# Tuning a minibinder for a BLUF domain-containing protein

The target is a BLUF domain-containing protein from Sphingorhabdus soli.

Target sequence: MRGTSMPIDSITYISTAATKIDGPVLDAILVVSRRNNARDGLSGMLIYDGVRFLQYLEGAAFEIDAALTRIRADERHRGLVVLARKGIERRQFGEWAMASRQTIGGESIADAVVDMTRDCDPTVAAELVSFARLRDAA

Starting binder sequence: QRRREEYREQLDEFAERARRGEYSNPQLLLAVYNLADVQFPDDESFEEYLEELVEELREGDLEAVIAYLRRLQ

Structure prediction before any mutation:
Amino acid sequence: MRGTSMPIDSITYISTAATKIDGPVLDAILVVSRRNNARDGLSGMLIYDGVRFLQYLEGAAFEIDAALTRIRADERHRGLVVLARKGIERRQFGEWAMASRQTIGGESIADAVVDMTRDCDPTVAAELVSFARLRDAA
Amino acid sequence: QRRREEYREQLDEFAERARRGEYSNPQLLLAVYNLADVQFPDDESFEEYLEELVEELREGDLEAVIAYLRRLQ
Repeated sequence: MRGTSMPIDSITYISTAATKIDGPVLDAILVVSRRNNARDGLSGMLIYDGVRFLQYLEGAAFEIDAALTRIRADERHRGLVVLARKGIERRQFGEWAMASRQTIGGESIADAVVDMTRDCDPTVAAELVSFARLRDAA
Repeated sequence: QRRREEYREQLDEFAERARRGEYSNPQLLLAVYNLADVQFPDDESFEEYLEELVEELREGDLEAVIAYLRRLQ
């Protein structure tokens, strides 16, 4: 009964960019992130609001742990806090090594997340939107 | 002074909503993260305070967390 089907793990975390990151720098980060995720069978999304990264990753537990080790060591951000970690039944972003959005100007983080999660399971979308709303309110 | 007033107002709202049970545990973590950002926007102590606050929340003592956050004023 225990672990006979290897569940897909998911994590959501927030972190603070070490310095303000412009578009070309963010693009370079995403190239590496997508390559690493594709290699490791990870998928997910990332939102950068000019100050903070809100990120969701899903995949095998071992690969999630390895990715977190690399991500925590990355000097380009600090203050990483895992908001949620749970098993899921199916990939929510399976076609995306890293779906991404940069929110600048008047676009709310919540609106961006609603758009990015329109094909996700309702409970997953609701949780991610709730995080985005708390960031918008800050 | 404006930053201190902003922190106090946000902390009061957080405490009221948290005591009413309006947050899930992940939402509590994020709300505390947002408060730490107001208090320590570029402080290298930021990570240390986050670790302490996250641990207090994992122990499930909301009033201890609120009391700690008030001492940061």

Every structure and affinity change described here is a computed prediction, with no binding experiment behind it.

## Helix 2 and the loop that follows

Round 1. What happens when the binder takes N to Q at position 34 and D to H at position 37?

Prediction: The pair is expected to enhance affinity, and this design becomes the parent for further mutations. Q34 keeps a hydrogen bond to the backbone of target L134, but now rests against target R135 instead of hydrogen bonding to it. H37 trades a salt bridge with target R52 for a hydrogen bond and also reaches target T16. The larger side chains may fit this edge better, though their contributions cannot be separated.

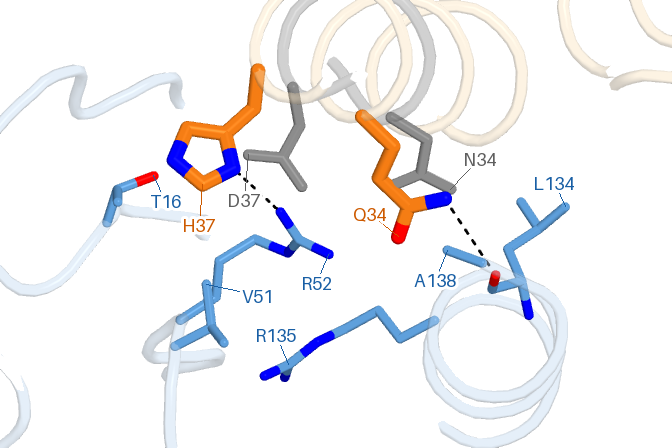
N to Q at position 34 and D to H at position 37 near target T16, R52, L134 and R135, with old side chains gray, new ones orange and target residues blue. In every panel, a dashed line is a polar contact in that particular model; the text counts only contacts that most of the models share.

Round 2. How does the parent respond to Q to D at position 34 with L to H at position 50?

Prediction: A large reduction in affinity is expected, so the parent stays. No reliable bound arrangement emerges. In the parent, Q34 reaches the backbone of target L134 and L50 lies against target G79 and V81. A shorter, charged residue at the first site or a polar ring at the second could be responsible.

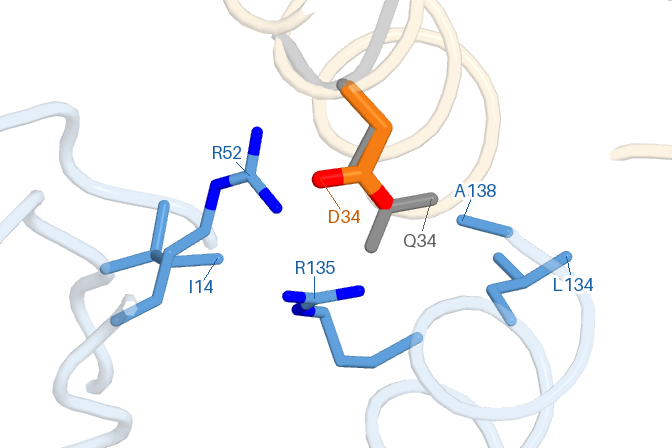
Q to D at position 34, with target R52, L134, R135 and A138.

Round 3. What does P to A at position 41 do on its own?

Prediction: It is expected to enhance affinity and is carried forward. The binder's loop regains a backbone hydrogen bond to target R78, present in the starting design but absent in the parent. Removing the proline ring may let the loop settle more comfortably. Elsewhere, Q34 hydrogen bonds to target R135 and F46 meets target R78, while L50 leaves target V81.

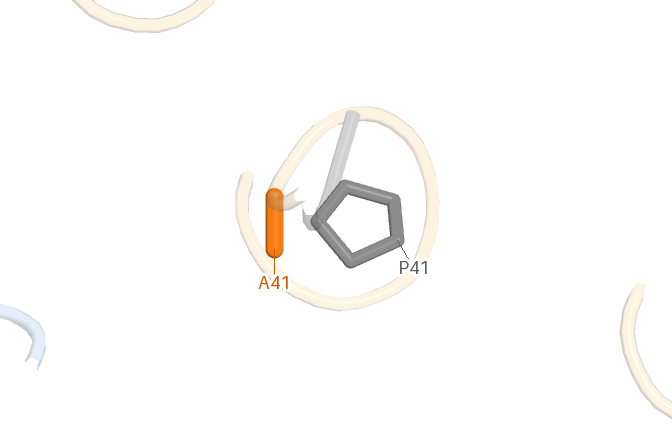
P to A at position 41, with no target residue near enough to be drawn.

Round 4. What comes of L to F at position 30, A to I at position 31, E to A at position 55 and Q to A at position 73?

Prediction: Together they are expected to enhance affinity, giving a new parent. F30 occupies the same largely hydrophobic patch as the leucine, formed by target I14, L83, F131, L134 and R135. I31 reaches target L134, which the alanine did not. Positions 55 and 73 stay off the target, and Q34 loses its bond to target R135 and its contact with target A138. Fuller nonpolar coverage is a plausible cause, but no single mutation can take the credit.

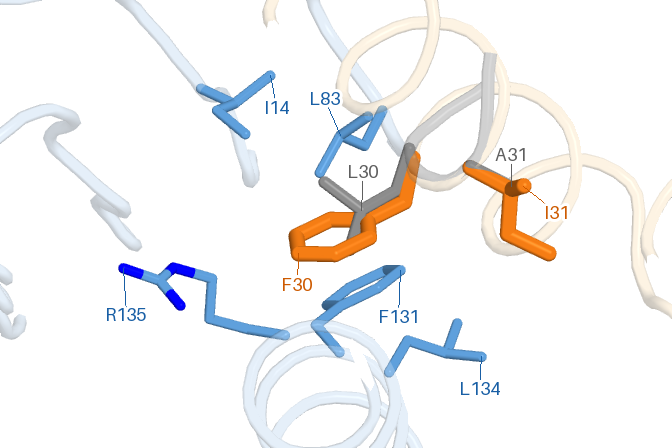
L to F at position 30 and A to I at position 31, with target I14, L83, F131, L134 and R135.

Round 5. How does Q to M at position 34 fare alongside E to K at position 47?

Prediction: These mutations are expected to reduce affinity sharply and are dropped. The model cannot place the binder with any certainty. The parent's Q34 and E47 hydrogen bond to the backbone of target L134 and G79, respectively. Methionine lacks glutamine's amide, and lysine puts a positive charge near target R78, so either may do harm.

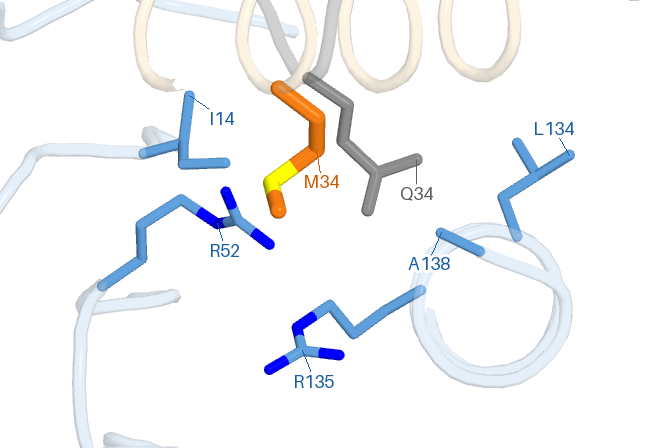
Q to M at position 34, with the variant overlaid on the parent's pose beside target R52, L134 and R135.

Round 6. What about S to T at position 24, I to L at position 31, A to G at position 41 and L to I at position 57?

Prediction: Affinity is expected to stay about the same, and the parent is retained. L31 still touches target L134, G41 keeps the backbone bond to target R78, and positions 24 and 57 remain outside the interface. Small shifts elsewhere include a backbone bond from D43 to target R78 and looser contact between H37 and target R52. These conservative swaps appear to preserve what each site needs.

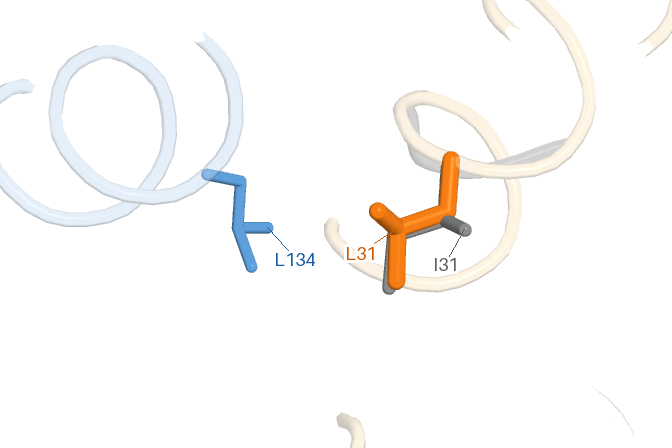
I to L at position 31, beside target L134.

## Helix 3 and the center of the interface

Round 7. What follows from F to L at position 46 and R to I at position 58?

Prediction: The pair is expected to reduce affinity greatly and is not kept. L46 still lies against target R78, but I58 loses the hydrogen bond that the parent's arginine makes to the backbone of target V82. That bond may anchor helix 3, although the loss of the aromatic ring at position 46 could also matter.

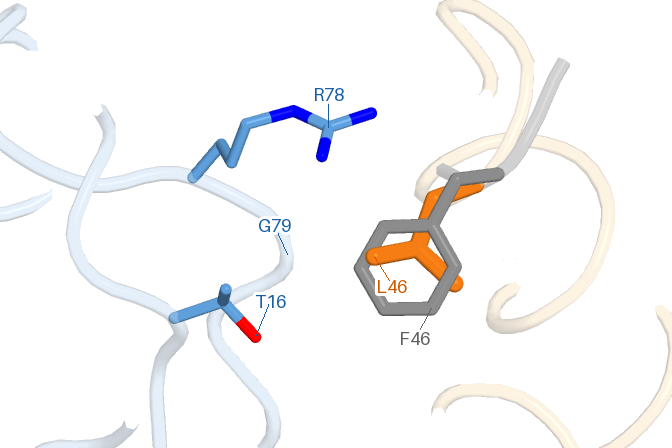
F to L at position 46, with target T16, R78 and G79.

Round 8. And F to L at position 30 with R to M at position 58?

Prediction: Reduced affinity is expected, leaving the parent in place. L30 touches most of the hydrophobic patch but here misses target I14, and M58 makes no bond to target V82. The drop is smaller than in round 7, which also removes R58, so the replacement residue or the accompanying mutation probably matters too.

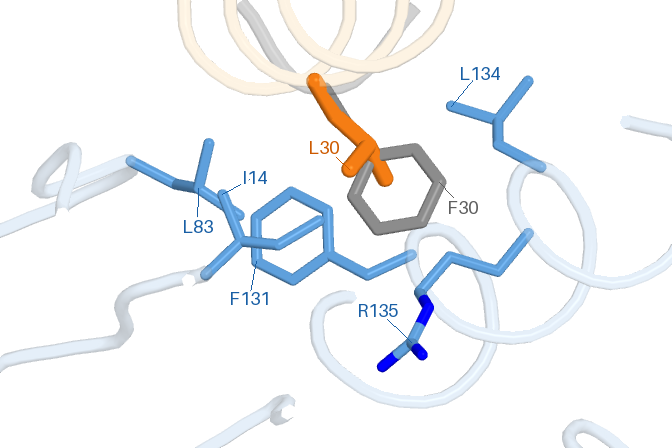
F to L at position 30, with target I14, L83, F131, L134 and R135.

Round 9. What is the effect of F to L at position 30, Y to Q at position 33, D to Y at position 43 and L to N at position 50?

Prediction: The set is expected to reduce affinity severely and is discarded. Its docking is too uncertain to read contacts from. The parent's Y33 lies against target I14, S15, R52, G79 and V81 and hydrogen bonds to target T16 and G79, a combined role glutamine is unlikely to fill. However, the variant also shrinks F30, makes position 50 polar and adds bulk where D43 grazes target R78.

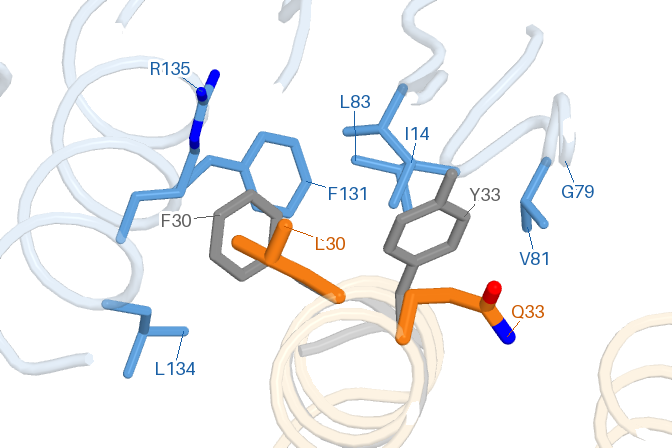
Y to Q at position 33 and F to L at position 30, with target I14, G79, V81, L83 and F131.

Round 10. What if two side chains are shortened, by Q to N at position 27 and E to D at position 47?

Prediction: This is expected to reduce affinity, so the parent stands. N27 keeps the hydrogen bond to target S130 and the contact with target L134. D47 still bonds to the backbone of target G79 but no longer nestles against that residue. Reach may therefore matter, though the contacts explain little, since D43, F46 and L50 all gain some.

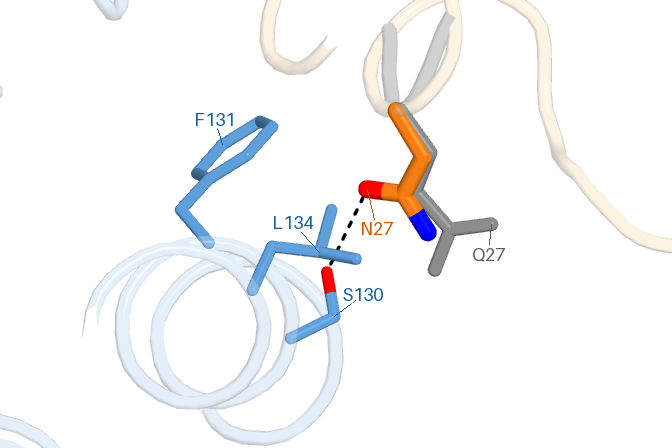
Q to N at position 27, with target S130, F131 and L134.

Round 11. How do Q to E at position 27, Y to W at position 33, F to T at position 46 and R to L at position 58 perform?

Prediction: They are expected to reduce affinity steeply, and none is adopted. No dependable complex is modelled. Tryptophan is bulkier than Y33 and lacks its hydroxyl, so it may not suit the site by target T16 and G79. The variant also introduces a charge by target S130, removes the ring beside target R78 and gives up the arginine that reaches target V82, leaving the cause open.

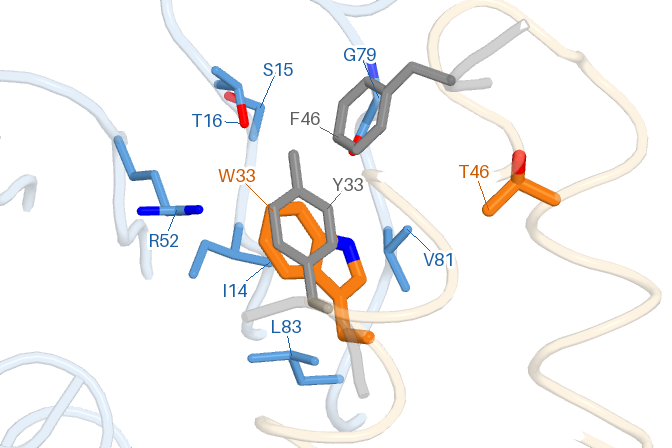
Y to W at position 33 and F to T at position 46, with target I14, T16, R52, G79 and V81.

Round 12. What results from F to Y at position 30 and F to N at position 46?

Prediction: A large fall in affinity is expected, and the parent is unchanged. Y30 touches the same target residues as the phenylalanine, while N46 loses contact with target R78. A hydroxyl may be unwelcome in the hydrophobic patch, or a small polar residue may be a poor substitute for F46.

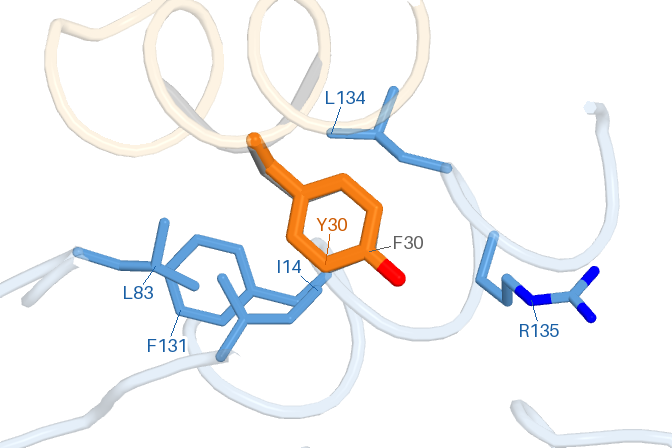
F to Y at position 30, with target I14, L83, F131, L134 and R135.

Round 13. What does E to H at position 47 do alone?

Prediction: The mutation is expected to reduce affinity and is set aside. H47 only brushes target G79 and loses the hydrogen bond to its backbone. This single change suggests that glutamate's flexible reach and carboxylate suit the target's loop, perhaps helped by the positive charge of nearby target R78.

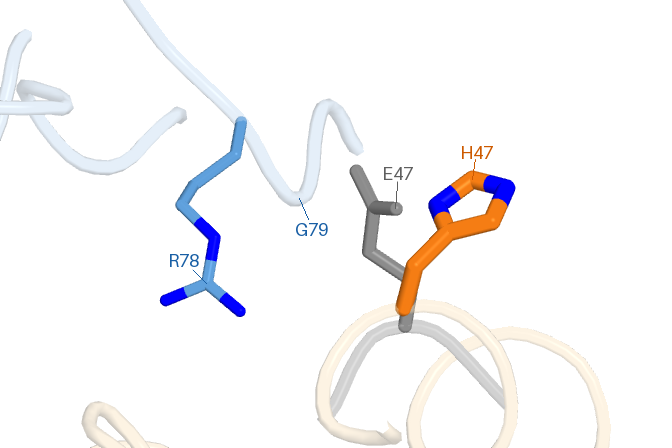
E to H at position 47, with target R78 and G79.

## The periphery and the polar rim

Round 14. Does Q to R at position 10, in helix 1, make a difference?

Prediction: It is expected to leave affinity essentially unchanged, so the parent remains. The glutamine makes no lasting contact, and the arginine only skims target A138. Q34 meanwhile slips away from target R135. Position 10 appears too peripheral to contribute much.

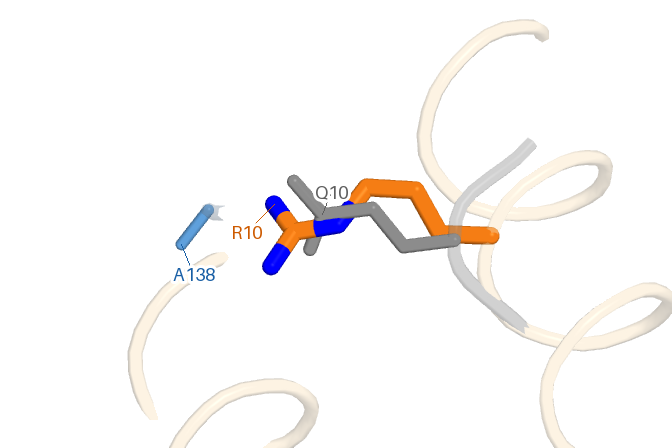
Q to R at position 10, near target A138.

Round 15. What happens when Q to R at position 10 is joined by Q to S at position 1, L to T at position 35 and V to A at position 65?

Prediction: This combination is expected to enhance affinity and becomes the parent. None of these positions holds a contact with the target before or after, so the contacts do not explain the gain. An effect on the binder's own fold is possible, and round 14 suggests R10 alone is insufficient.

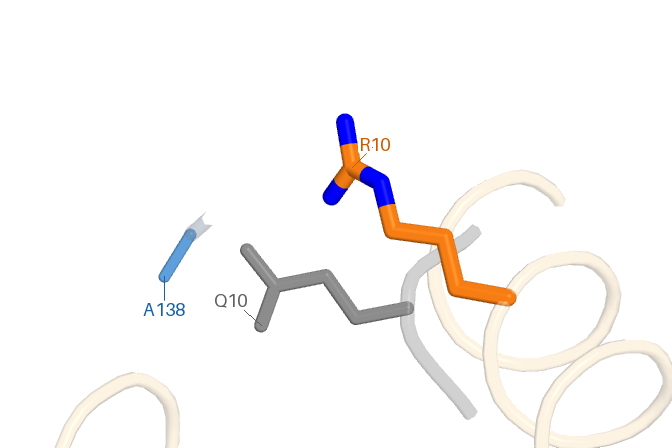
Q to R at position 10, shown with target A138.

Round 16. How about D to G at position 42 and A to G at position 64?

Prediction: Little change in affinity is expected, and the glycines are not carried forward. Neither position engages the target in either design. Glycine adds flexibility, but the binder's loop and helix 4 seem to tolerate it here.

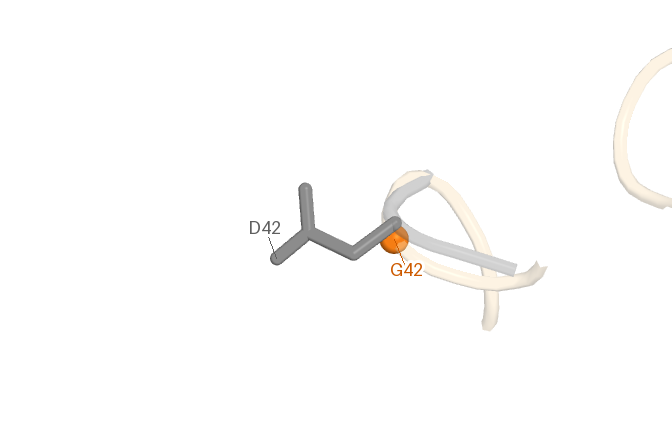
D to G at position 42, with no target residue within drawing range.

Round 17. What is the outcome of Q to E at position 27, Q to D at position 34, H to D at position 37 and E to D at position 47?

Prediction: These mutations are expected to reduce affinity substantially, and the parent is kept. D34 forms salt bridges with target R52 and R135, and D37 forms one with target R52. However, E27 loses the hydrogen bond to target S130, D34 loses the bond to the backbone of target L134, D37 misses target V51, and D47 sits less snugly at target G79. Exposed salt bridges may not repay those losses and the cost of clustering negative charges.

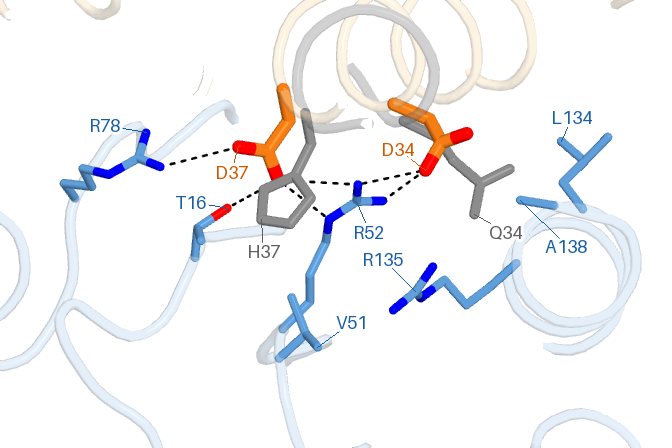
Q to D at position 34 and H to D at position 37, with target T16, V51, R52, L134 and R135.

## The interface as a whole

The best design comes from round 15 and carries the mutations of rounds 1, 3, 4 and 15. It is expected to have much higher affinity than the starting binder, and its interface is modelled with confidence.

Final binder sequence: SRRREEYRERLDEFAERARRGEYSNPQLLFIVYQTAHVQFADDESFEEYLEELVAELREGDLEAAIAYLRRLA

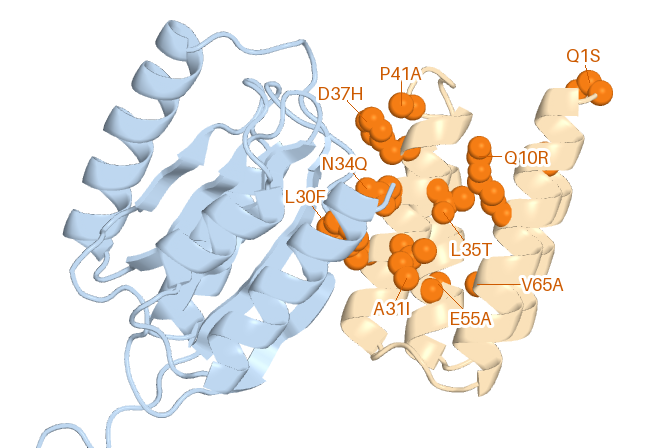
The whole final complex, with the target pale blue, the binder pale orange and side chains that differ from the start as orange spheres.

At the center, the predictions favor a nonpolar face on the binder's helix 2. F30 covers the patch around target I14, L83 and F131, flanked by P26, L29 and an isoleucine or leucine at position 31. Y33 supplies both a ring and hydrogen bonds near target T16 and G79. At the rim, they favor polar residues that are typically uncharged: Q27 for target S130, Q34 for target R52 and the L134 backbone, and H37 for target T16 and R52.

In the binder's loop, the predictions favor alanine or glycine over proline at position 41. Along helix 3, they favor F46 against target R78, E47 at the backbone of target G79, nonpolar L50 and V54 by target G79 and V81, and R58 reaching the backbone of target V82.

They argue against crowding the rim with acids to match the target's arginines, making the nonpolar contacts polar, or replacing Y33, F46, E47 or R58. Of these warnings, only the one for E47 rests on a mutation tested alone.